User: The target is a DUF1033 domain-containing protein from Bacilli.

Target sequence: MFKIIYMKADYEPWWQFDGWQDYIVSIEEFEAEEVFENALAEKLGQFRKKFPYENIKNQKYYAFWTHEEREYCEACEDDAQIYHGIIIEKE

Starting nanobody, numbered sequentially along the chain: EVQLVESGGGLVQPGGSLTLSCAASGFTFSDADLAWYRQAPGKKRELVAVISTDGRSNYMKSVKGRFTISRDNAKNSVYLQMNSLRAEDTAVYYCAAYDIDIPLTYWGQGTLVTVSS

The predicted pose of the binder on its target:
């Protein structure tokens, strides 16, 4: 079983603060490794076209962002950077 | 060998402030992401704040706007400024370091913060 988890939060996906699952936008599941690898390559390619900044941790977590995508954080009394996170899970 | 030594804990009243420090050695500090964790007795250790190599910071929901993490690469030190403290912030606080070659590996004995009403 292979999963591609897409999330949006004001932190990179590798931090996984408590409650991070509330920020999941989609989960895609695959039985076959080849189908998963093709889907992942396509999704990463789409994100790389859209977002100029990227970081990767542990070959499992991807963060994509653009400096213009920010949301007001009332508790911070300031704007927070929004990250588009891709998380890979393998059984 | 990585060593992280926390200090600055103590007893404070609700609404008070405290600054924690963590002195680091045994790795290239400027290449590492730093974090503070906390653990109350009988509870799981939880991630409180992180600061990346480029200075970007993130916080758990309940401390946003009250806590500020910072780093001083010249002193190999990471700090946690805690303001508007509440009873639920009572815990032992630990610092941690992450880099590409050294995942979270060490924290010391921690430093106790007690917020007493």
């Amino acid at each position: 079983m292979f999963k591609i988890i897409y999330m949006k939060a004001d932190y990179e996906p590798w931090w996984q603060f408590d409650g991070w699952q509330d920020y999941i936008v989609s989960i895609e599941e695959f039985e076959a490794e080849e189908v998963f690898e093709n889907a992942l390559a396509e999704k990463l390619g789409q994100f790389r076209k859209k977002f100029p900044y990227e970081n990767i941790k542990n070959q499992k977590y991807y963060a994509f962002w653009t400096h213009e995508e920010r949301e007001y954080c009332e508790a911070c009394e300031d704007d927070a950077q929004i990250y588009h996170g891709i998380i890979i899970e393998k059984e | 060998e990585v060593q992280l030594v926390e200090s600055g804990g103590g007893l404070v009243q609700p609404g008070g402030s405290l600054t924690l420090s963590c002195a680091a050695s045994g790795f290239t500090f400027s290449d590492a992401d730093l974090a503070w964790y906390r653990q109350a007795p009988g509870k799981k250790r939880e991630l409180v704040a992180v600061i990346s190599t480029d200075g970007r910071s993130n916080y758990m929901k309940s401390v946003k706007g009250r806590f500020t993490i910072s780093r001083d690469n010249a002193k190999n030190s990471v700090y946690l400024q805690m303001n508007s403290l509440r009873a639920e912030d009572t815990a032992v606080y630990y610092c941690a370091a992450y880099d590409i070659d050294i995942p979270l590996t060490y924290w010391g004995q921690g430093t106790l913060v007690t917020v007493s009403s």

Advisor: The structures and binding effects discussed here are all computed predictions, not experimental measurements.

User: What happens with arginine in place of the binder's Asp33, together with lysine in place of Tyr59?

Advisor: Asp33, in CDR1, lies against target Trp15 and forms a salt bridge with target Lys57, while Tyr59, in CDR2, only grazes target Phe17. The variant is predicted to bind far more weakly and cannot be placed reliably. Arginine may repel Lys57, though the two substitutions cannot be judged separately here. The starting design remains the parent, the one on which new variants are built.

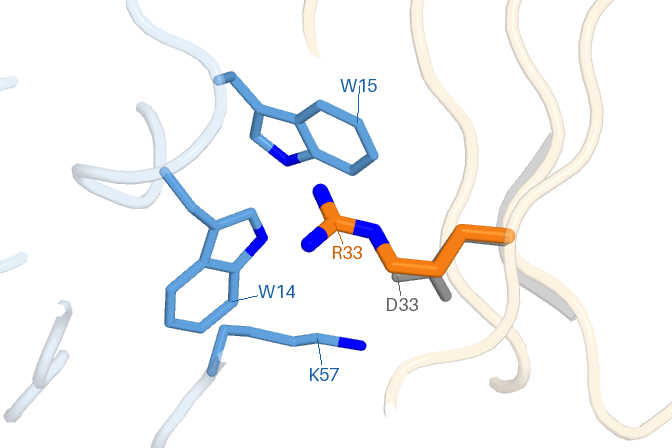
Arginine in place of Asp33 is laid onto the parent's pose near target Trp14, Trp15 and Lys57, with the old side chain gray, the new one orange and target residues blue. These views use one predicted model apiece and draw its polar contacts as dashes; the text counts only contacts that most of the models share.

User: What about histidine in place of the binder's Arg56?

Advisor: This CDR2 arginine makes a salt bridge with target Glu12 and a hydrogen bond to target Tyr83. With histidine, the nanobody is predicted to bind more weakly, and its position is uncertain. Being shorter and mostly uncharged, histidine probably makes a poor partner for the glutamate.

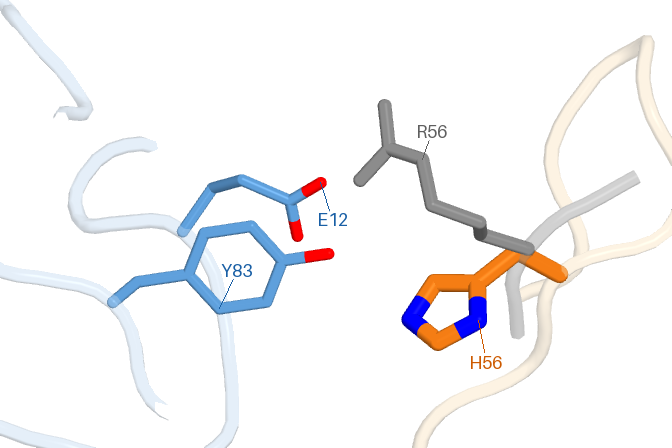
Histidine in place of Arg56 is shown with target Glu12 and Tyr83.

User: And tyrosine in place of the binder's Val50?

Advisor: Val50, in CDR2, rests against target Trp15 and Phe17. Predicted binding is about the same, so the parent keeps valine. Tyrosine retains both contacts, reaches target Tyr11 and hydrogen-bonds to target Glu12. Meanwhile, binder Asn58 gains a hydrogen bond to target Asp10 but loses its contact with Tyr11, so the gains and losses may cancel.

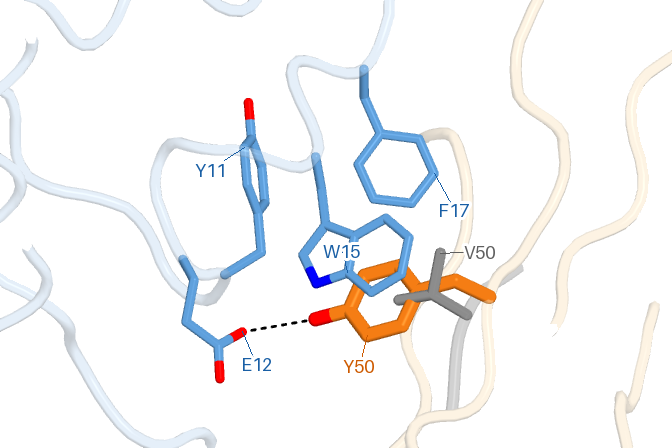
Tyrosine in place of Val50 appears among target Tyr11, Glu12, Trp15 and Phe17.

User: How does tryptophan in place of the binder's Asn58 fare?

Advisor: This CDR2 asparagine hydrogen-bonds to the backbone of target Asp10 and touches target Tyr11 and Phe17. The variant is predicted to bind far more weakly, with no dependable bound arrangement. The large indole may not fit where the small amide sits.

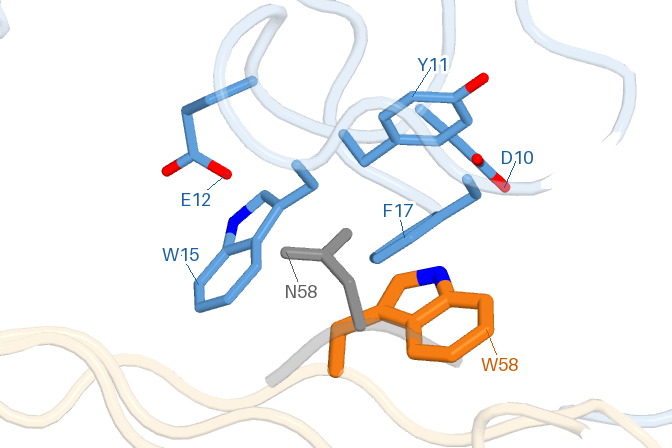
Tryptophan in place of binder Asn58 is shown with target Asp10, Tyr11 and Phe17.

User: Suppose the binder has tyrosine in place of Val50 and glycine in place of Asn58?

Advisor: The valine touches target Trp15 and Phe17, and the asparagine meets target Asp10, Tyr11 and Phe17. This combination is predicted to bind more weakly, and its contacts are unresolved. Since the tyrosine alone changes little, the likely cause is glycine, which leaves no side chain to meet the target.

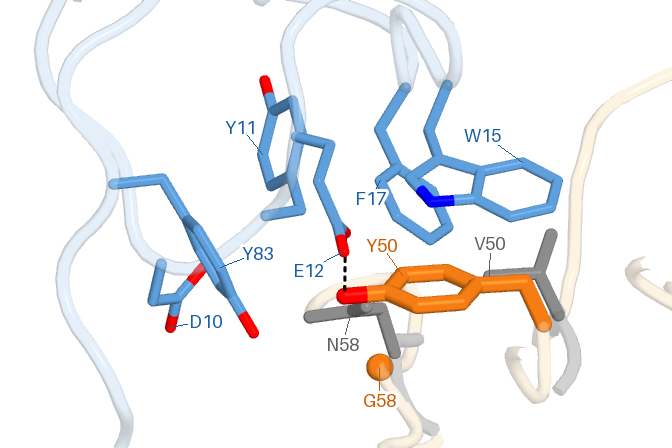
Tyrosine in place of Val50 and glycine in place of binder Asn58 appear with target Asp10, Tyr11, Trp15 and Phe17.

User: What does tyrosine in place of the binder's Arg56 do?

Advisor: It replaces the partner of target Glu12 and Tyr83, and the variant is predicted to bind more weakly. No trustworthy placement emerges. Tyrosine can form hydrogen bonds, but presumably cannot make up for the missing positive charge.

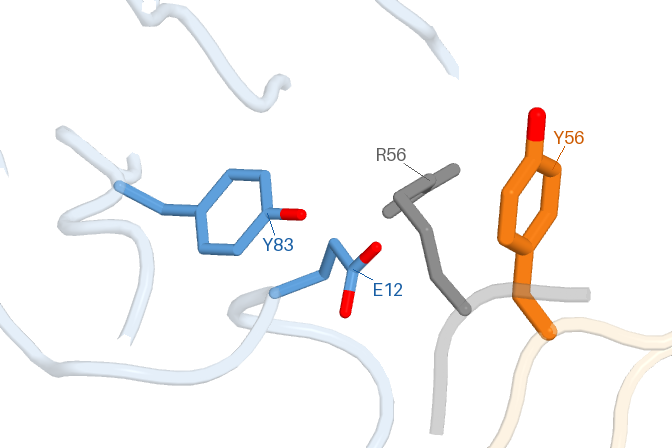
Tyrosine in place of Arg56 is drawn beside target Glu12 and Tyr83.

User: How about aspartate in place of the binder's Val50, with phenylalanine in place of Tyr59?

Advisor: Val50 sits against target Trp15 and Phe17, and Tyr59 brushes the latter. Here the nanobody is predicted to bind far more weakly, without a well-defined complex. Burying a carboxylate against aromatic rings is probably costly, although losing the tyrosine hydroxyl could also contribute.

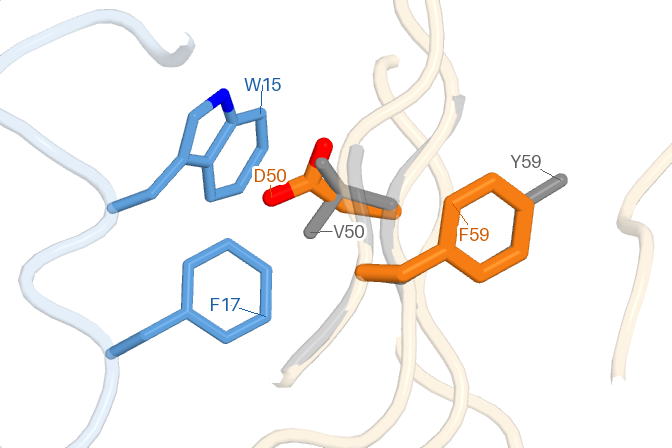
Aspartate in place of Val50 and phenylalanine in place of Tyr59 are laid onto the parent's pose by target Trp15 and Phe17.

User: And phenylalanine in place of the binder's Ile100?

Advisor: Ile100, in CDR3, has no consistent contact with the target. The variant is predicted to bind more tightly and becomes the parent. Phenylalanine settles against target Trp15, suggesting that its broad ring covers aromatic surface the isoleucine misses.

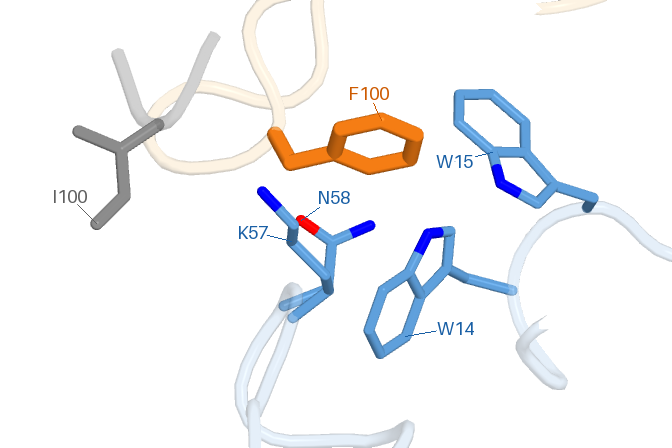
Phenylalanine in place of Ile100 is shown with the target's Trp14, Trp15, Lys57 and Asn58.

User: What follows from serine in place of the binder's Arg56?

Advisor: The arginine still engages target Glu12 and Tyr83 in this parent. With serine, the design is predicted to bind far more weakly, and its pose is unreliable. A short, neutral side chain probably reaches neither partner.

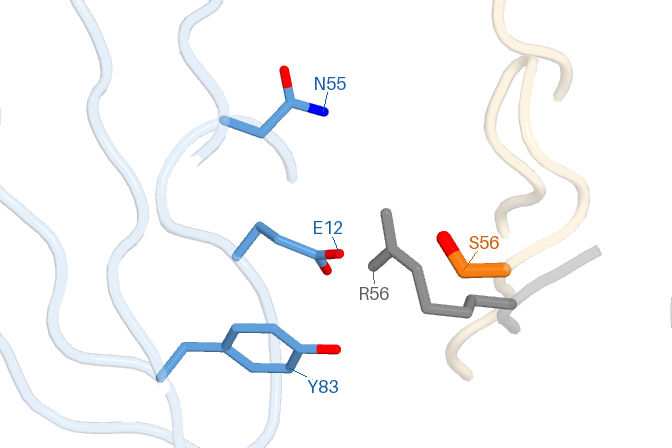
Serine in place of Arg56 appears with target Glu12, Asn55 and Tyr83.

User: What about glutamine in place of the binder's Asp33, plus asparagine in place of Arg56?

Advisor: Asp33 contacts target Trp15 and Lys57, and Arg56 contacts target Glu12 and Tyr83. The variant is predicted to bind far more weakly and has no clear placement. Neutral amides cannot form either salt bridge, a plausible explanation, though each substitution's share is unknown.

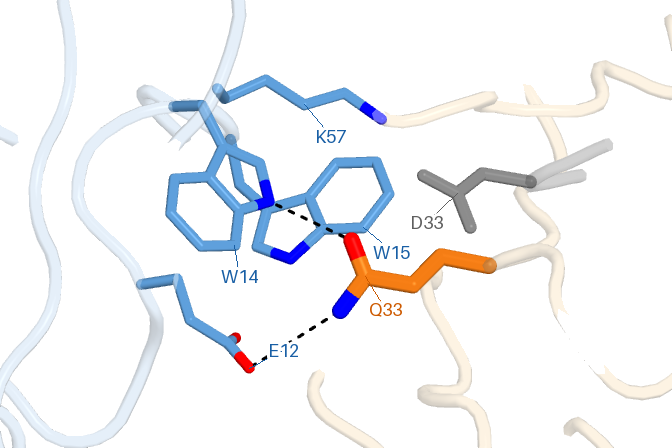
Glutamine in place of Asp33 is drawn with target Glu12, Trp14, Trp15 and Lys57.

User: How does isoleucine in place of the binder's Asn58 compare?

Advisor: The asparagine bonds to the target's Asp10 backbone and lies against Tyr11 and Phe17. The isoleucine variant is predicted to bind more weakly. It keeps both aromatic contacts but loses the hydrogen bond, while binder Val50 parts from target Phe17 and binder Lys64 from target Cys76. Nonpolar contact alone seems insufficient here, and the branched shape may unsettle the surrounding interface.

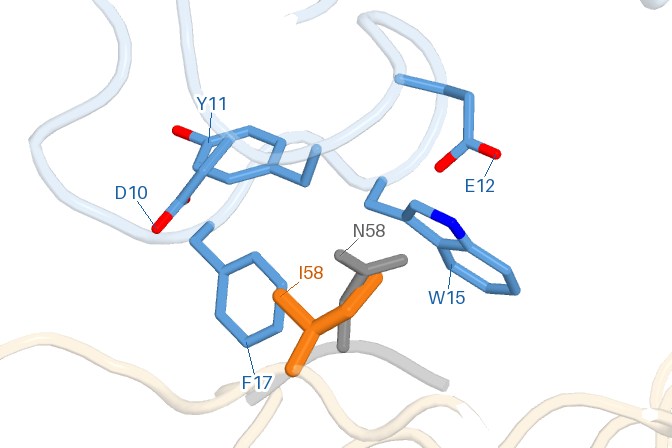
Isoleucine in place of binder Asn58 is shown with target Asp10, Tyr11 and Phe17.

User: And isoleucine in place of the binder's Tyr98?

Advisor: Tyr98, in CDR3, leans on target Trp15. This variant is predicted to bind more tightly, so Ile98 joins Phe100 in the parent. Isoleucine only skims Trp15, so the contacts do not explain the gain. Perhaps a smaller side chain lets CDR3 sit more comfortably.

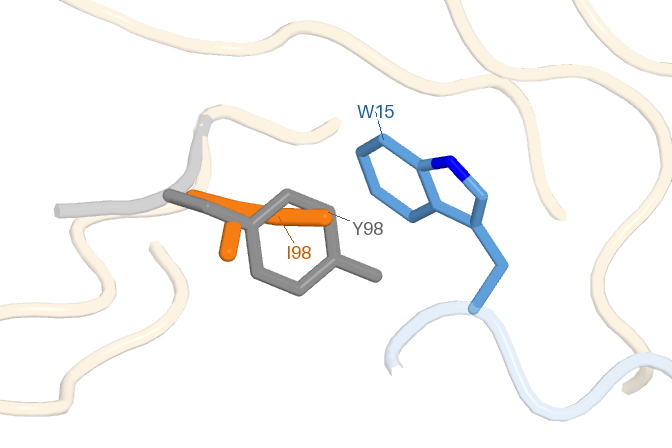
Isoleucine in place of Tyr98 appears beside target Trp15.

User: What happens with aspartate in place of the binder's Tyr59?

Advisor: The tyrosine makes only glancing contact with target Phe17. The variant is predicted to bind far more weakly, with its position unresolved. So slight a contact hardly accounts for this, and the tyrosine may instead support the shape of CDR2.

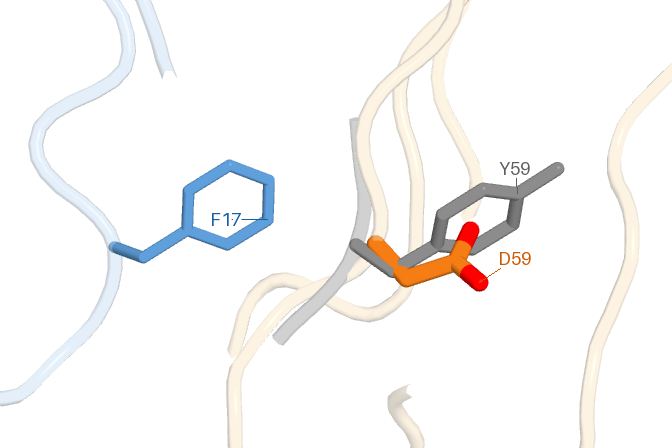
Aspartate in place of Tyr59 is laid onto the parent's pose near target Phe17.

User: What about glycine in place of the binder's Asp33?

Advisor: Asp33 touches target Trp15 and pairs with target Lys57. With glycine, the nanobody is predicted to bind far more weakly, and no reliable complex emerges. This single substitution points to the aspartate itself, probably through its salt bridge and packing, though added loop flexibility could matter too.

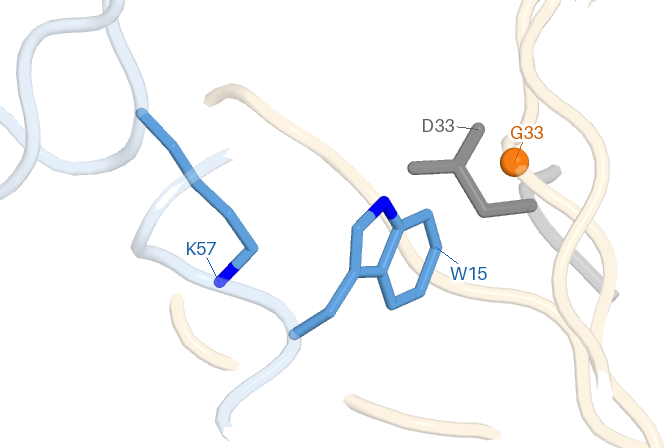
Glycine in place of Asp33 is shown with target Trp15 and Lys57.

User: And lysine in place of the binder's Arg56?

Advisor: Arginine's partners are target Glu12 and Tyr83. Predicted binding is essentially unchanged, and the parent retains arginine. Lysine reproduces both the salt bridge and the hydrogen bond, which suggests that this position needs a positive charge on a long side chain.

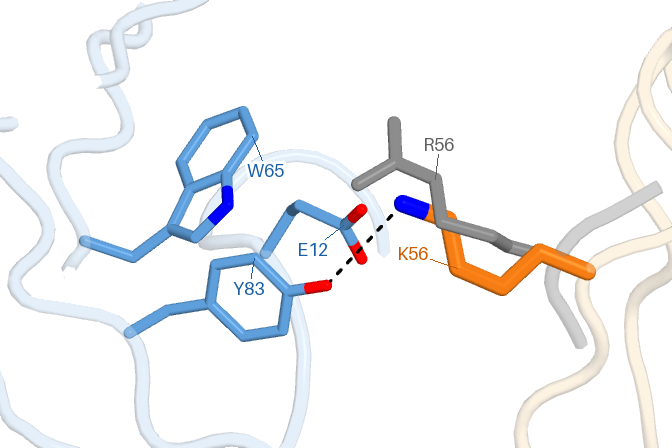
Lysine in place of Arg56 appears with target Glu12, Trp65 and Tyr83.

User: How does tyrosine in place of the binder's Arg56 fare now that the parent carries Ile98 and Phe100?

Advisor: The substitution again removes the arginine that links to target Glu12 and Tyr83. Against this parent, the variant is predicted to bind far more weakly. Tyrosine finds no lasting contact with the target, consistent with a need for charge and reach.

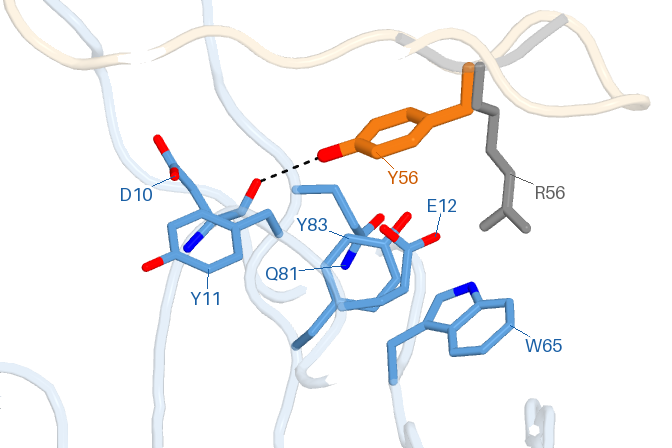
Tyrosine in place of Arg56 is drawn with target residues including Glu12, Trp65 and Tyr83.

User: What about aspartate in place of the binder's Ser52, together with aspartate in place of Pro103?

Advisor: Ser52, in CDR2, has no persistent target contact, and Pro103, in CDR3, just brushes the target's Asn58. The variant is predicted to bind more tightly, and both substitutions pass into the parent. Asp52 lies near the like charge of target Glu12, and Asp103 makes no regular contact. These contacts do not explain the improvement, and neither substitution can be credited alone.

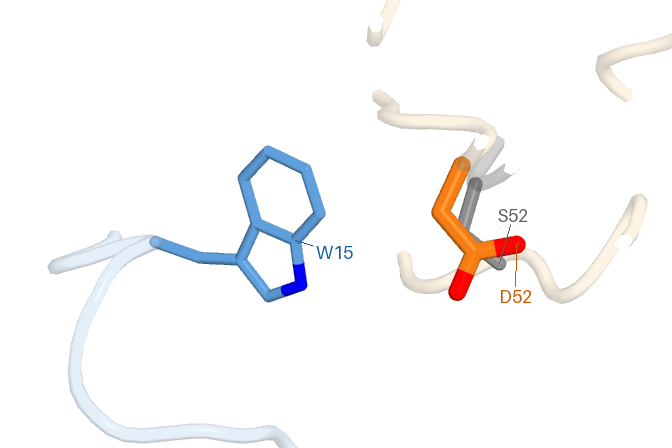
Aspartate in place of Ser52 is shown with target Trp15.

User: And histidine in place of the binder's Asn58, with isoleucine in place of Tyr59?

Advisor: In this parent, the asparagine touches target Tyr11 and Phe17 and hydrogen-bonds to target Glu12, while Tyr59 grazes Phe17. The variant is predicted to bind far more weakly. Histidine keeps the asparagine's contacts and adds target Trp15, but isoleucine has no stable contact. Binder Leu47 loses Trp15, and binder Lys64 loses its salt bridge with target Asp10, although binder Glu46 also leaves the like charge of target Asp18. Either substitution, or both, may shift how the framework meets the target.

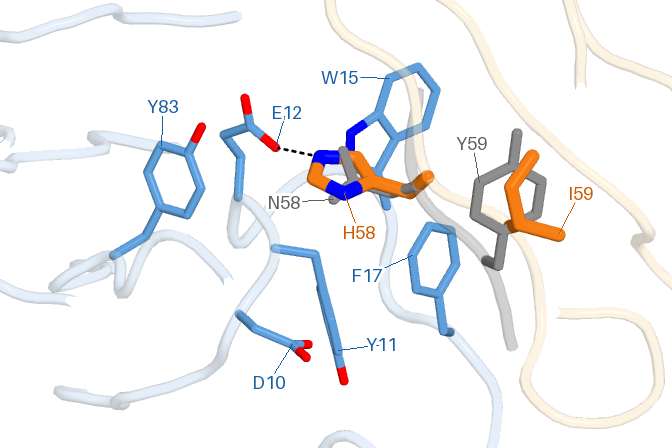
Histidine in place of binder Asn58 and isoleucine in place of Tyr59 appear with target Asp10, Tyr11, Glu12, Trp15 and Phe17.

User: Which design ranks highest overall?

Advisor: It is the parent carrying Asp52, Ile98, Phe100 and Asp103: EVQLVESGGGLVQPGGSLTLSCAASGFTFSDADLAWYRQAPGKKRELVAVIDTDGRSNYMKSVKGRFTISRDNAKNSVYLQMNSLRAEDTAVYYCAAIDFDIDLTYWGQGTLVTVSS

It is predicted to bind far more tightly than the starting design, and its interface is modelled with moderate confidence.

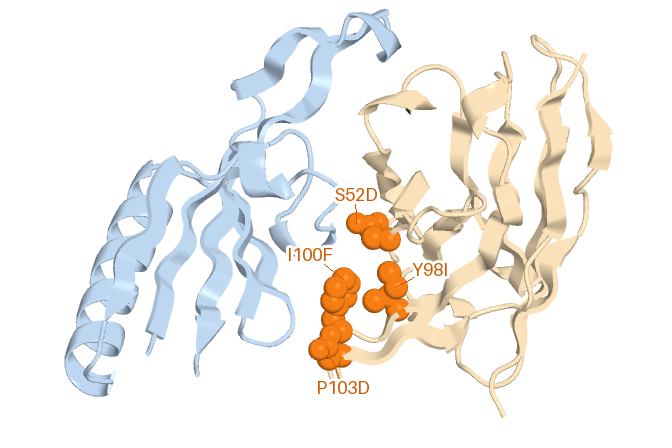
The whole final complex shows the target in pale blue and the binder in pale orange, with side chains that differ from the start as orange spheres.

User: What does this target want from a binder?

Advisor: The predictions favor nonpolar cover for the target's Trp15 and Phe17, surrounded by complementary charges. Binder Leu47 and Val50 meet both rings, and Met60 meets Phe17. An aromatic ring suits position 100, where phenylalanine in the final design lies against target Trp14, Trp15 and Lys57, while isoleucine is preferred to tyrosine at 98.

Among the polar positions, the predictions favor aspartate at 33 for target Lys57, arginine or lysine at 56 for target Glu12 and Tyr83, and a compact, hydrogen-bonding asparagine at 58. The binder's framework Lys44 and Lys64 add salt bridges to target Asp18 and Asp10, respectively, though no variant tests them. Binder Tyr59 is worth keeping despite its slight contact, and the aspartates at 52 and 103 are supported only as a pair.

The changes to avoid, by these predictions, are removing the charge at binder position 33 or 56, putting a bulky or purely nonpolar side chain at 58, and placing aspartate at 59 or, less certainly, at 50.